The target is a RidA family protein from an unclassified Streptomyces.

Target sequence: MTEKITRINPGELHATPGYHHVTVVESGRTAHLAGQCPLDRNGGLVGAGSFEEQTDQVAANALTALAAVGAGPHHVVRSVIYVRSDDREALATVWTRLTTSALSPAFTTASTLLGVAQLGFPGQLVEVDLTATLPD

Starting binder: DKELEKQYEAVEAIKEYLEEHGAESGYSEDTLEYMRNLIKSFLWLYDKGFDDQAKVIFAALEKAVASN

The predicted pose of the binder on its target:
């Protein structure tokens, strides 16, 4: 096997909704993205009060950040998704929005989805933290 | 935005070319996969009205196309 990125779901672990329990990267430089927030170019919050609108902005920002280093969402090997809510339906909404967006390949490797009490910017409901392996 | 509309048309043309001729194009499989993801990213951003981000993705696509 010569694949750079290997996705593994051992049969002894539960079935996953698209992500993989283990992702192995054989080689290459690593890009660590800062957590992507639902802010526009000028730092203004986009989609106040809306999980869906904030998720779309975060996805757009993540795609832009990946492109800046010559990467696409399919180069993402680790993701952490933060949602400001104690309601699992909000978490499901954000997950579904991300996995039906152009960023969706990012969530096929190792992934973590969390509800949190707060995020760093006023009004922020969503943050996505990505790690990518860069193409040669 | 006339620049963005020209970019949209170019992206659709590149998409159609890769669908019909990608395997014989001379691009590596890694480059083809990257271009397909850039095309999907551009179209999603364009559809959602993320105009500036779409232009960034288009520039990345141009660079990938030129890498052959």
């Amino acid at each position: 096997m010569t694949e750079k990125i290997t996705r593994i779901n051992p049969g002894e672990l539960h079935a996953t909704p698209g992500y993989h329990h283990v992702t192995v990267v054989e080689s290459g430089r690593t890009a660590h993205l800062a957590g992507q927030c639902p802010l526009d170019r000028n730092g203004g919050l986009v989609g106040a009060g809306s999980f869906e609108e904030q998720t779309d902005q975060v996805a757009a920002n993540a795609l832009t950040a990946l492109a800046a280093v010559g990467a696409g969402p399919h180069h993402v090997v680790r993701s952490v998704i933060y949602v400001r809510s104690d309601d699992r339906e909000a978490l499901a909404t954000v997950w579904t929005r991300l996995t039906t967006s152009a960023l969706s390949p990012a969530f096929t490797t190792a992934s973590t989805l969390l509800g949190v009490a707060q995020l760093g910017f006023p009004g922020q409901l969503v943050e996505v933290d990505l790690t990518a392996t860069l193409p040669d | 935005d006339k620049e963005l509309e020209k970019q949209y048309e170019a992206v659709e043309a590149i998409k159609e070319y890769l669908e019909e001729h990608g395997a014989e194009s001379g691009y590596s499989e890694d480059t083809l996969e990257y271009m397909r993801n850039l095309i999907k990213s551009f179209l999603w951003l364009y559809d959602k009205g993320f105009d500036d981000q779409a232009k960034v993705i288009f520039a990345a696509l141009e660079k990938a196309v030129a890498s052959n």

All structures, and the effect of every sequence change, are computed predictions rather than measurements.

## Round 1

The predicted affinity of the E33L/K40E/K48M variant falls behind the starting design's. The binder settles into a different pose, with position 33 moving from target H74 to R7 and T108. Methionine cannot keep K48's salt bridge to target D56, a plausible cost, though the three changes cannot be separated.

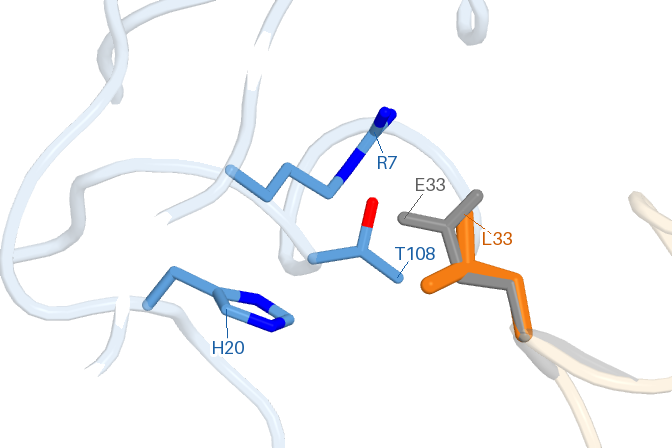
E33L near target R7, H20 and T108, with the old binder overlaid on the new pose (old side chain gray, new orange, target blue). Throughout, dashed lines are the polar contacts of just the one model drawn; the description keeps to bonds found in a majority of the models.

## Round 2

Swapped into the starting design, V56→A sharply impairs predicted binding. Valine in the binder's third helix rests against target T64, which alanine hardly reaches. Lost packing may matter in this setting, though it is a small difference for so large a drop.

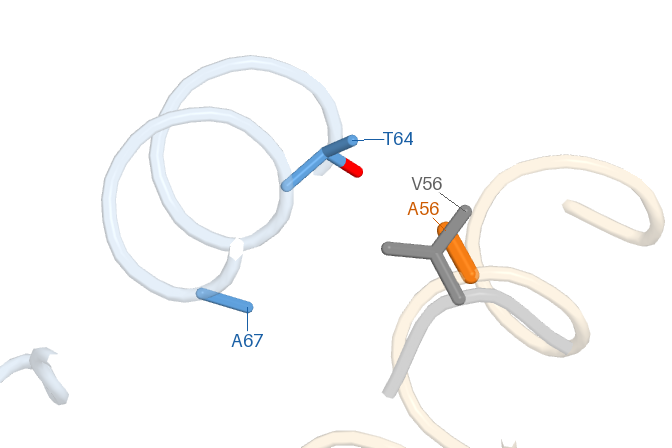
V56→A with target T64 and A67.

## Round 3

I14T/S41A/Q53N yields a binder predicted to grip more firmly than the start, and it becomes the current lead. Q53 simply lay against target A60; the shorter asparagine also hydrogen-bonds to the A60 backbone and to T64. Binder position 41 keeps its contact with target L63, and position 14 stays off the interface. The new bonds are the likeliest explanation, but N53 is not tested alone here.

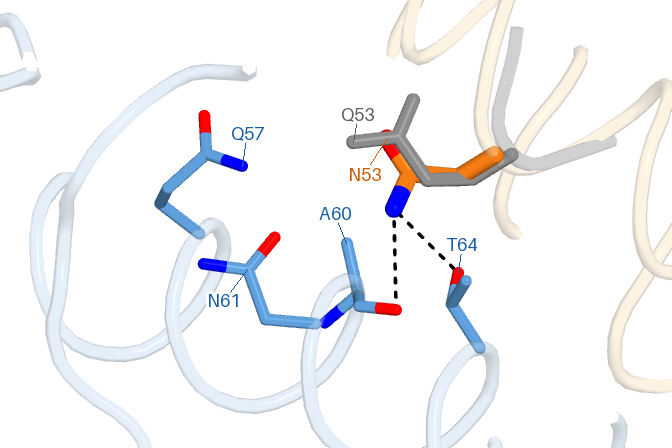
Q53→N with target Q57, A60, N61 and T64.

## Round 4

Set against the current lead, E29W/Y34E/N37Y comes out behind in predicted affinity. The binder's Y34 ring covered target G70, A71, G72 and H74, whereas glutamate only brushes G70 and H74. Tyrosine at 37 touches target H74 and P105 but gives up asparagine's hydrogen bond to H74. Either loss could contribute; W29 finds no lasting partner.

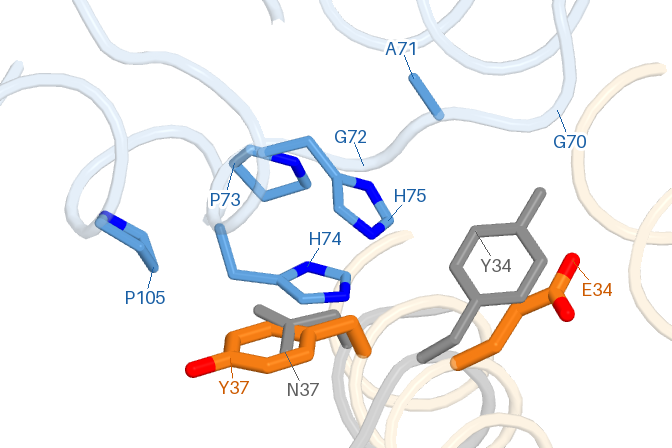
N37→Y and Y34→E with target G70 through H75 and P105.

## Round 5

Introducing E29K/Y34W/A60Q greatly weakens predicted binding. Locally it looks attractive: tryptophan keeps the tyrosine's contacts and adds target H75, while binder Q60 hydrogen-bonds to the backbone of target A67. K29 does not engage. But binder E33, N37 and I57 lose their packing against target H74, P73 and L63, respectively, suggesting that the added bulk disturbs the wider fit.

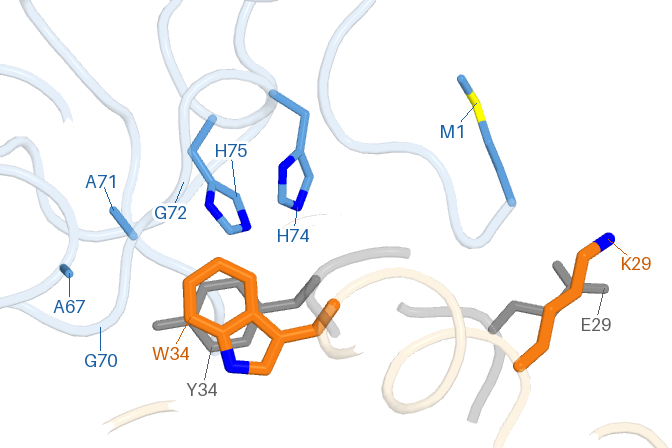
Y34→W and E29→K with target residues including A67, G70, G72, H74 and H75.

## Round 6

E33L/F50L/N53V gives a binder expected to hold far less firmly than the current lead. L33 still meets target H74, but leucine in the loop at 50 only skims target D56, Q57 and A60, and valine cannot make N53's side-chain hydrogen bonds. Binder W44 and L45 also lose target L63, and W44 loses A60, so the loosening seems to spread into the hydrophobic center.

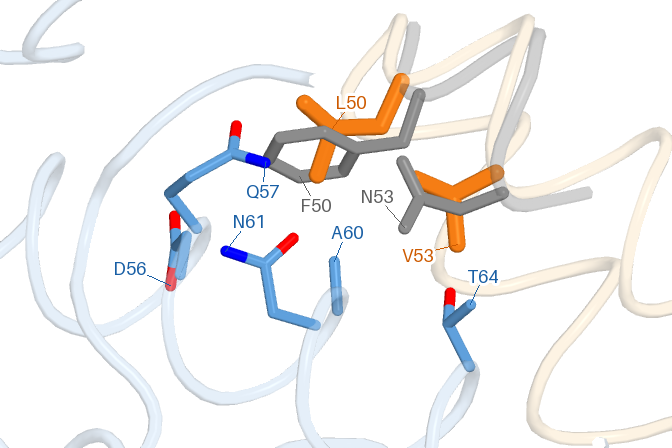
N53→V and F50→L with target D56, Q57, A60, N61 and T64.

## Round 7

The computed affinity of A41L/K48E/D52S trails the current lead's. The binder docks differently, with L41 against target W95 and E48 paired with target R88. Two salt bridges disappear, binder K48 to target D56 and binder D52 to target R41. Glutamate at 48 would repel D56 in the old pose, which may help drive the move.

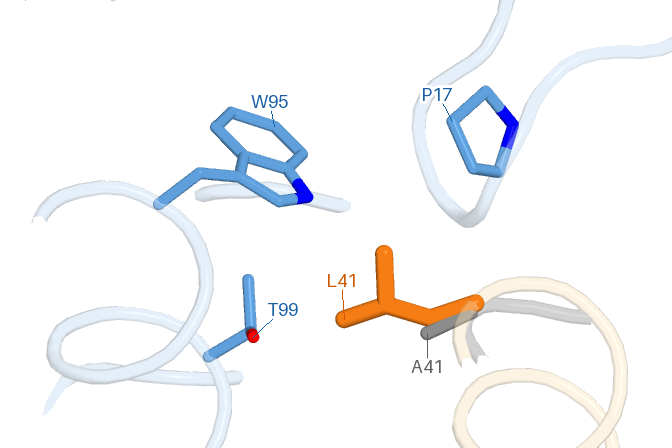
A41→L near target P17, W95 and T99, with the old binder overlaid on the new pose.

## Round 8

Placed in the current lead, V56→Y leaves predicted binding about the same, and valine stays. The ring extends beyond target T64 to A67 and A68, while binder L45 and I57 lose contact with target L63. The gain and loss appear to cancel.

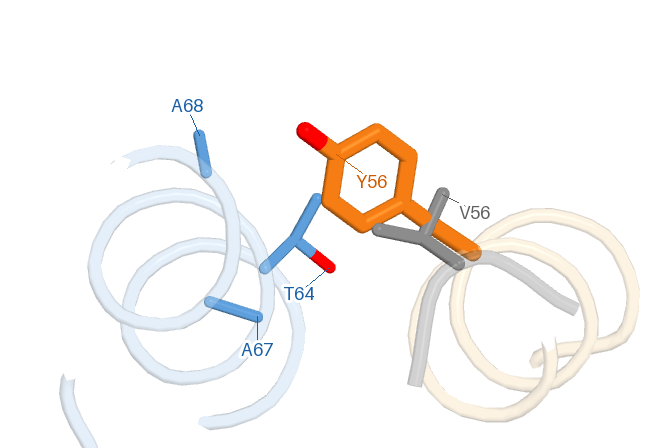
V56→Y with target T64, A67 and A68.

## Round 9

E33Q/K40E/L45F yields a much weaker predicted grip. The binder cannot be placed reliably, so there are no new contacts to interpret. Its L45 sat against target A60 and L63, where phenylalanine may be too bulky, but that is conjecture.

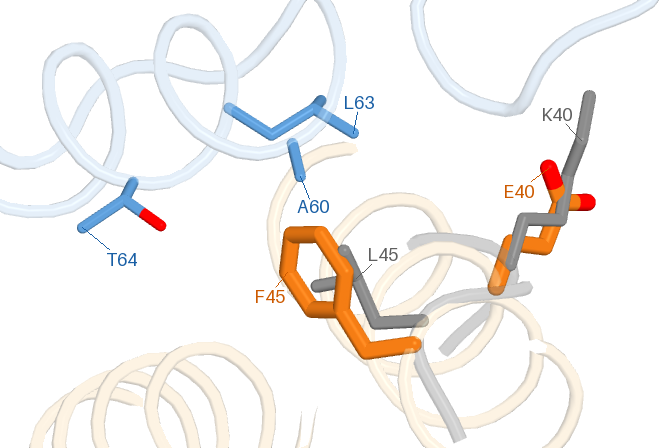
L45→F and K40→E with target A60, L63 and T64.

## Round 10

The F50→K variant comes out ahead in predicted affinity and becomes the current lead. Lysine lies along target D56, Q57 and A60 as phenylalanine did, and adds a hydrogen bond to Q57. Binder N53 also gains a bond to Q57, although L45 loses target L63. This single change suggests that the partly polar, acidic patch suits a long aliphatic stem with a positive tip.

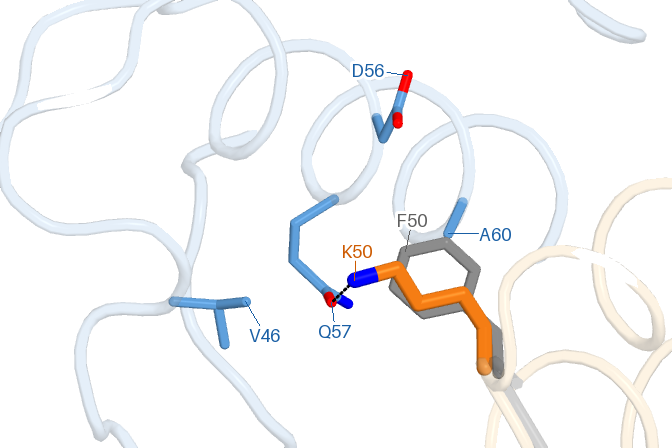
F50→K with target V46, D56, Q57 and A60.

## Round 11

Swapped into the current lead, Y34V/K48Y/N53E severely impairs modelled binding. Valine scarcely reaches the target's G70 loop, and Y48 touches target D56 without a salt bridge. E53 keeps a hydrogen bond to target Q57 but loses those to N61, T64 and the A60 backbone. Binder K50 also slips off Q57 and A60. With so much lost, no one change can be blamed.

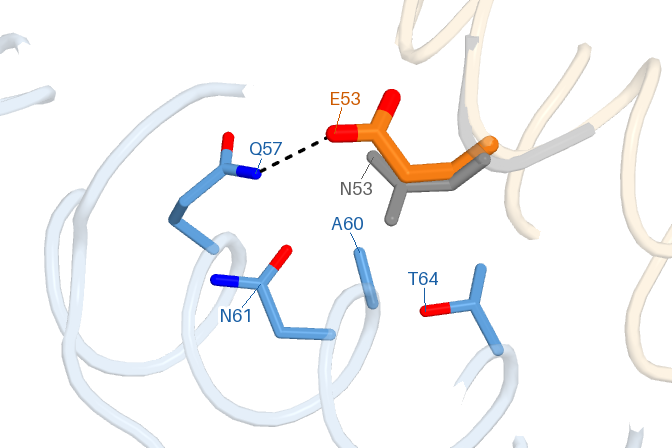
N53→E with target Q57, A60, N61 and T64.

## Round 12

K2E/D47K/D52E gives a binder predicted to hold about as firmly as the current lead, which is retained. Binder positions 2 and 47 have no lasting target contact either way. E52 only grazes target R41, so the salt bridge made by D52 appears dispensable.

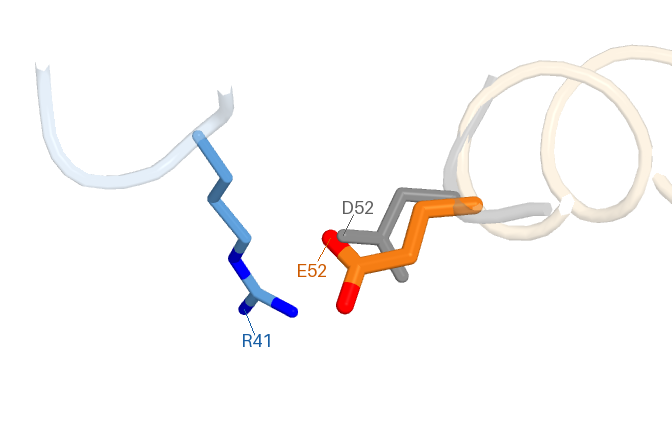
D52→E with target R41.

## Round 13

In predicted affinity, E33G/A41I/L45F falls far behind, and no reliable pose emerges. Glycine may destabilize the binder's second helix, and the larger residues at 41 and 45 may crowd target L63 and A60. Both variants carrying L45→F lack a settled pose, though both also alter E33.

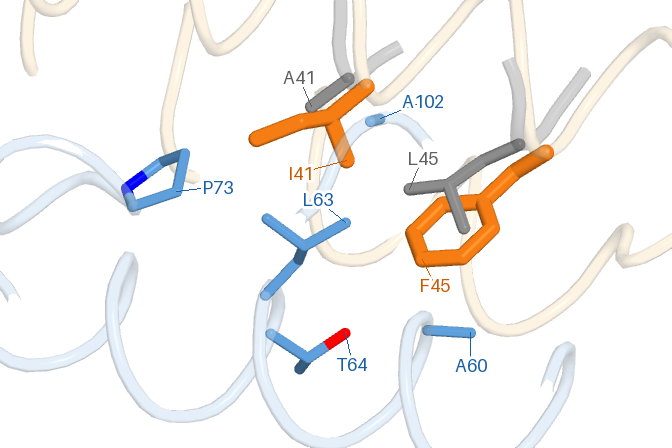
A41→I and L45→F with target A60, L63, T64, P73 and A102.

## Round 14

Adding E33S/N37Y/K50N to the current lead greatly reduces predicted binding. S33 hardly reaches target H74, Y37 shifts to target L63, G72 and P73, and binder Y34 loses H74 too. N50 still hydrogen-bonds to target Q57 but lacks lysine's packing, hinting that length matters there as well as polarity.

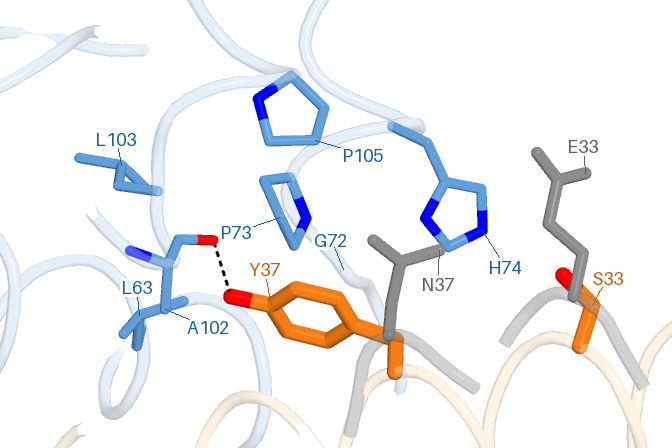
N37→Y and E33→S with target residues including L63, G72, P73 and H74.

## Round 15

N37S/D51P/V56A yields a firmer predicted grip and becomes the current lead. The contacts do not explain why: S37 gives up the hydrogen bond to target H74, binder Y34 loses H74, A56 only brushes target T64, and P51 has no steady partner. Proline might stabilize the start of the binder's third helix. V56→A was very costly alone in round 2, so its effect seems to depend on the surrounding sequence.

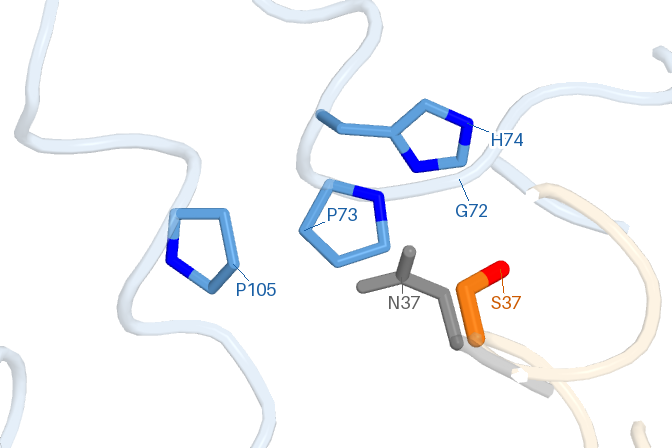
N37→S with target G72, P73, H74 and P105.

## Round 16

The predicted affinity of the N53→L variant lands far below the current lead's. Leucine is similar in size and lies against target A60 and T64, but the hydrogen bonds to Q57, N61, T64 and the A60 backbone all vanish. Binder I57 also loses target L63. This isolated change is the clearest evidence that position 53 needs its polar contacts.

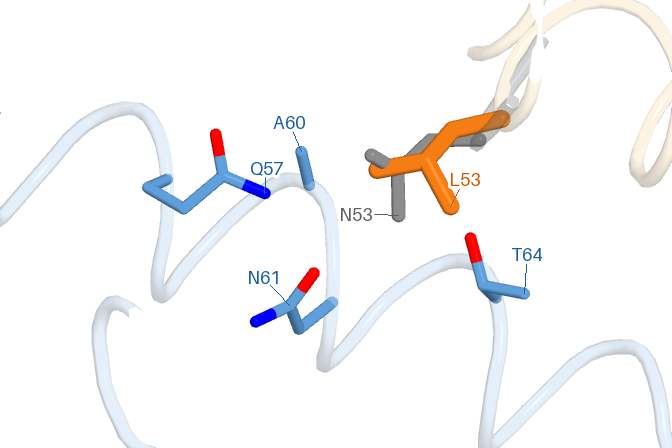
N53→L with target Q57, A60, N61 and T64.

## The final design

The round 15 design is the best overall, with a confidently modelled interface and predicted binding far better than the start's. It carries I14T/N37S/S41A/F50K/D51P/Q53N/V56A.

Final sequence: DKELEKQYEAVEATKEYLEEHGAESGYSEDTLEYMRSLIKAFLWLYDKGKPDNAKAIFAALEKAVASN

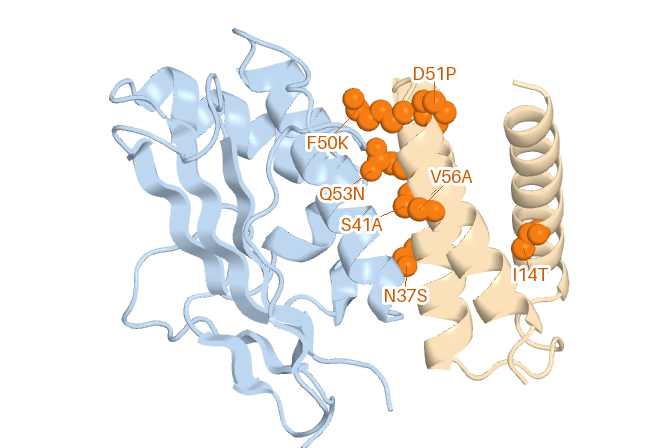
The final complex, with the target pale blue, the binder pale orange and side chains that differ from the start as orange spheres.

## What this target wants

The predictions favor a hydrophobic center around target A60 and L63, supplied by binder W44, A41, L45 and I57. W44, never varied, also spans target D56, A59, S101 and A102.

Beside that center, the best-supported preferences are asparagine at binder position 53, bonding to target Q57, A60, N61 and T64, and lysine at 50, lying across D56, Q57 and A60. Grouped changes also point toward keeping K48 opposite target D56, Y34 over the G70–G72 loop, and E33 against H74.

The predictions disfavor hydrophobic residues at 53 and, less certainly, extra bulk at 37, 41 or 45, shorter side chains at 50, and loss of the positive charge at 48. Position 56 depends on context, and added contacts there or elsewhere bring no predicted gain in the variants where I57 comes away from target L63.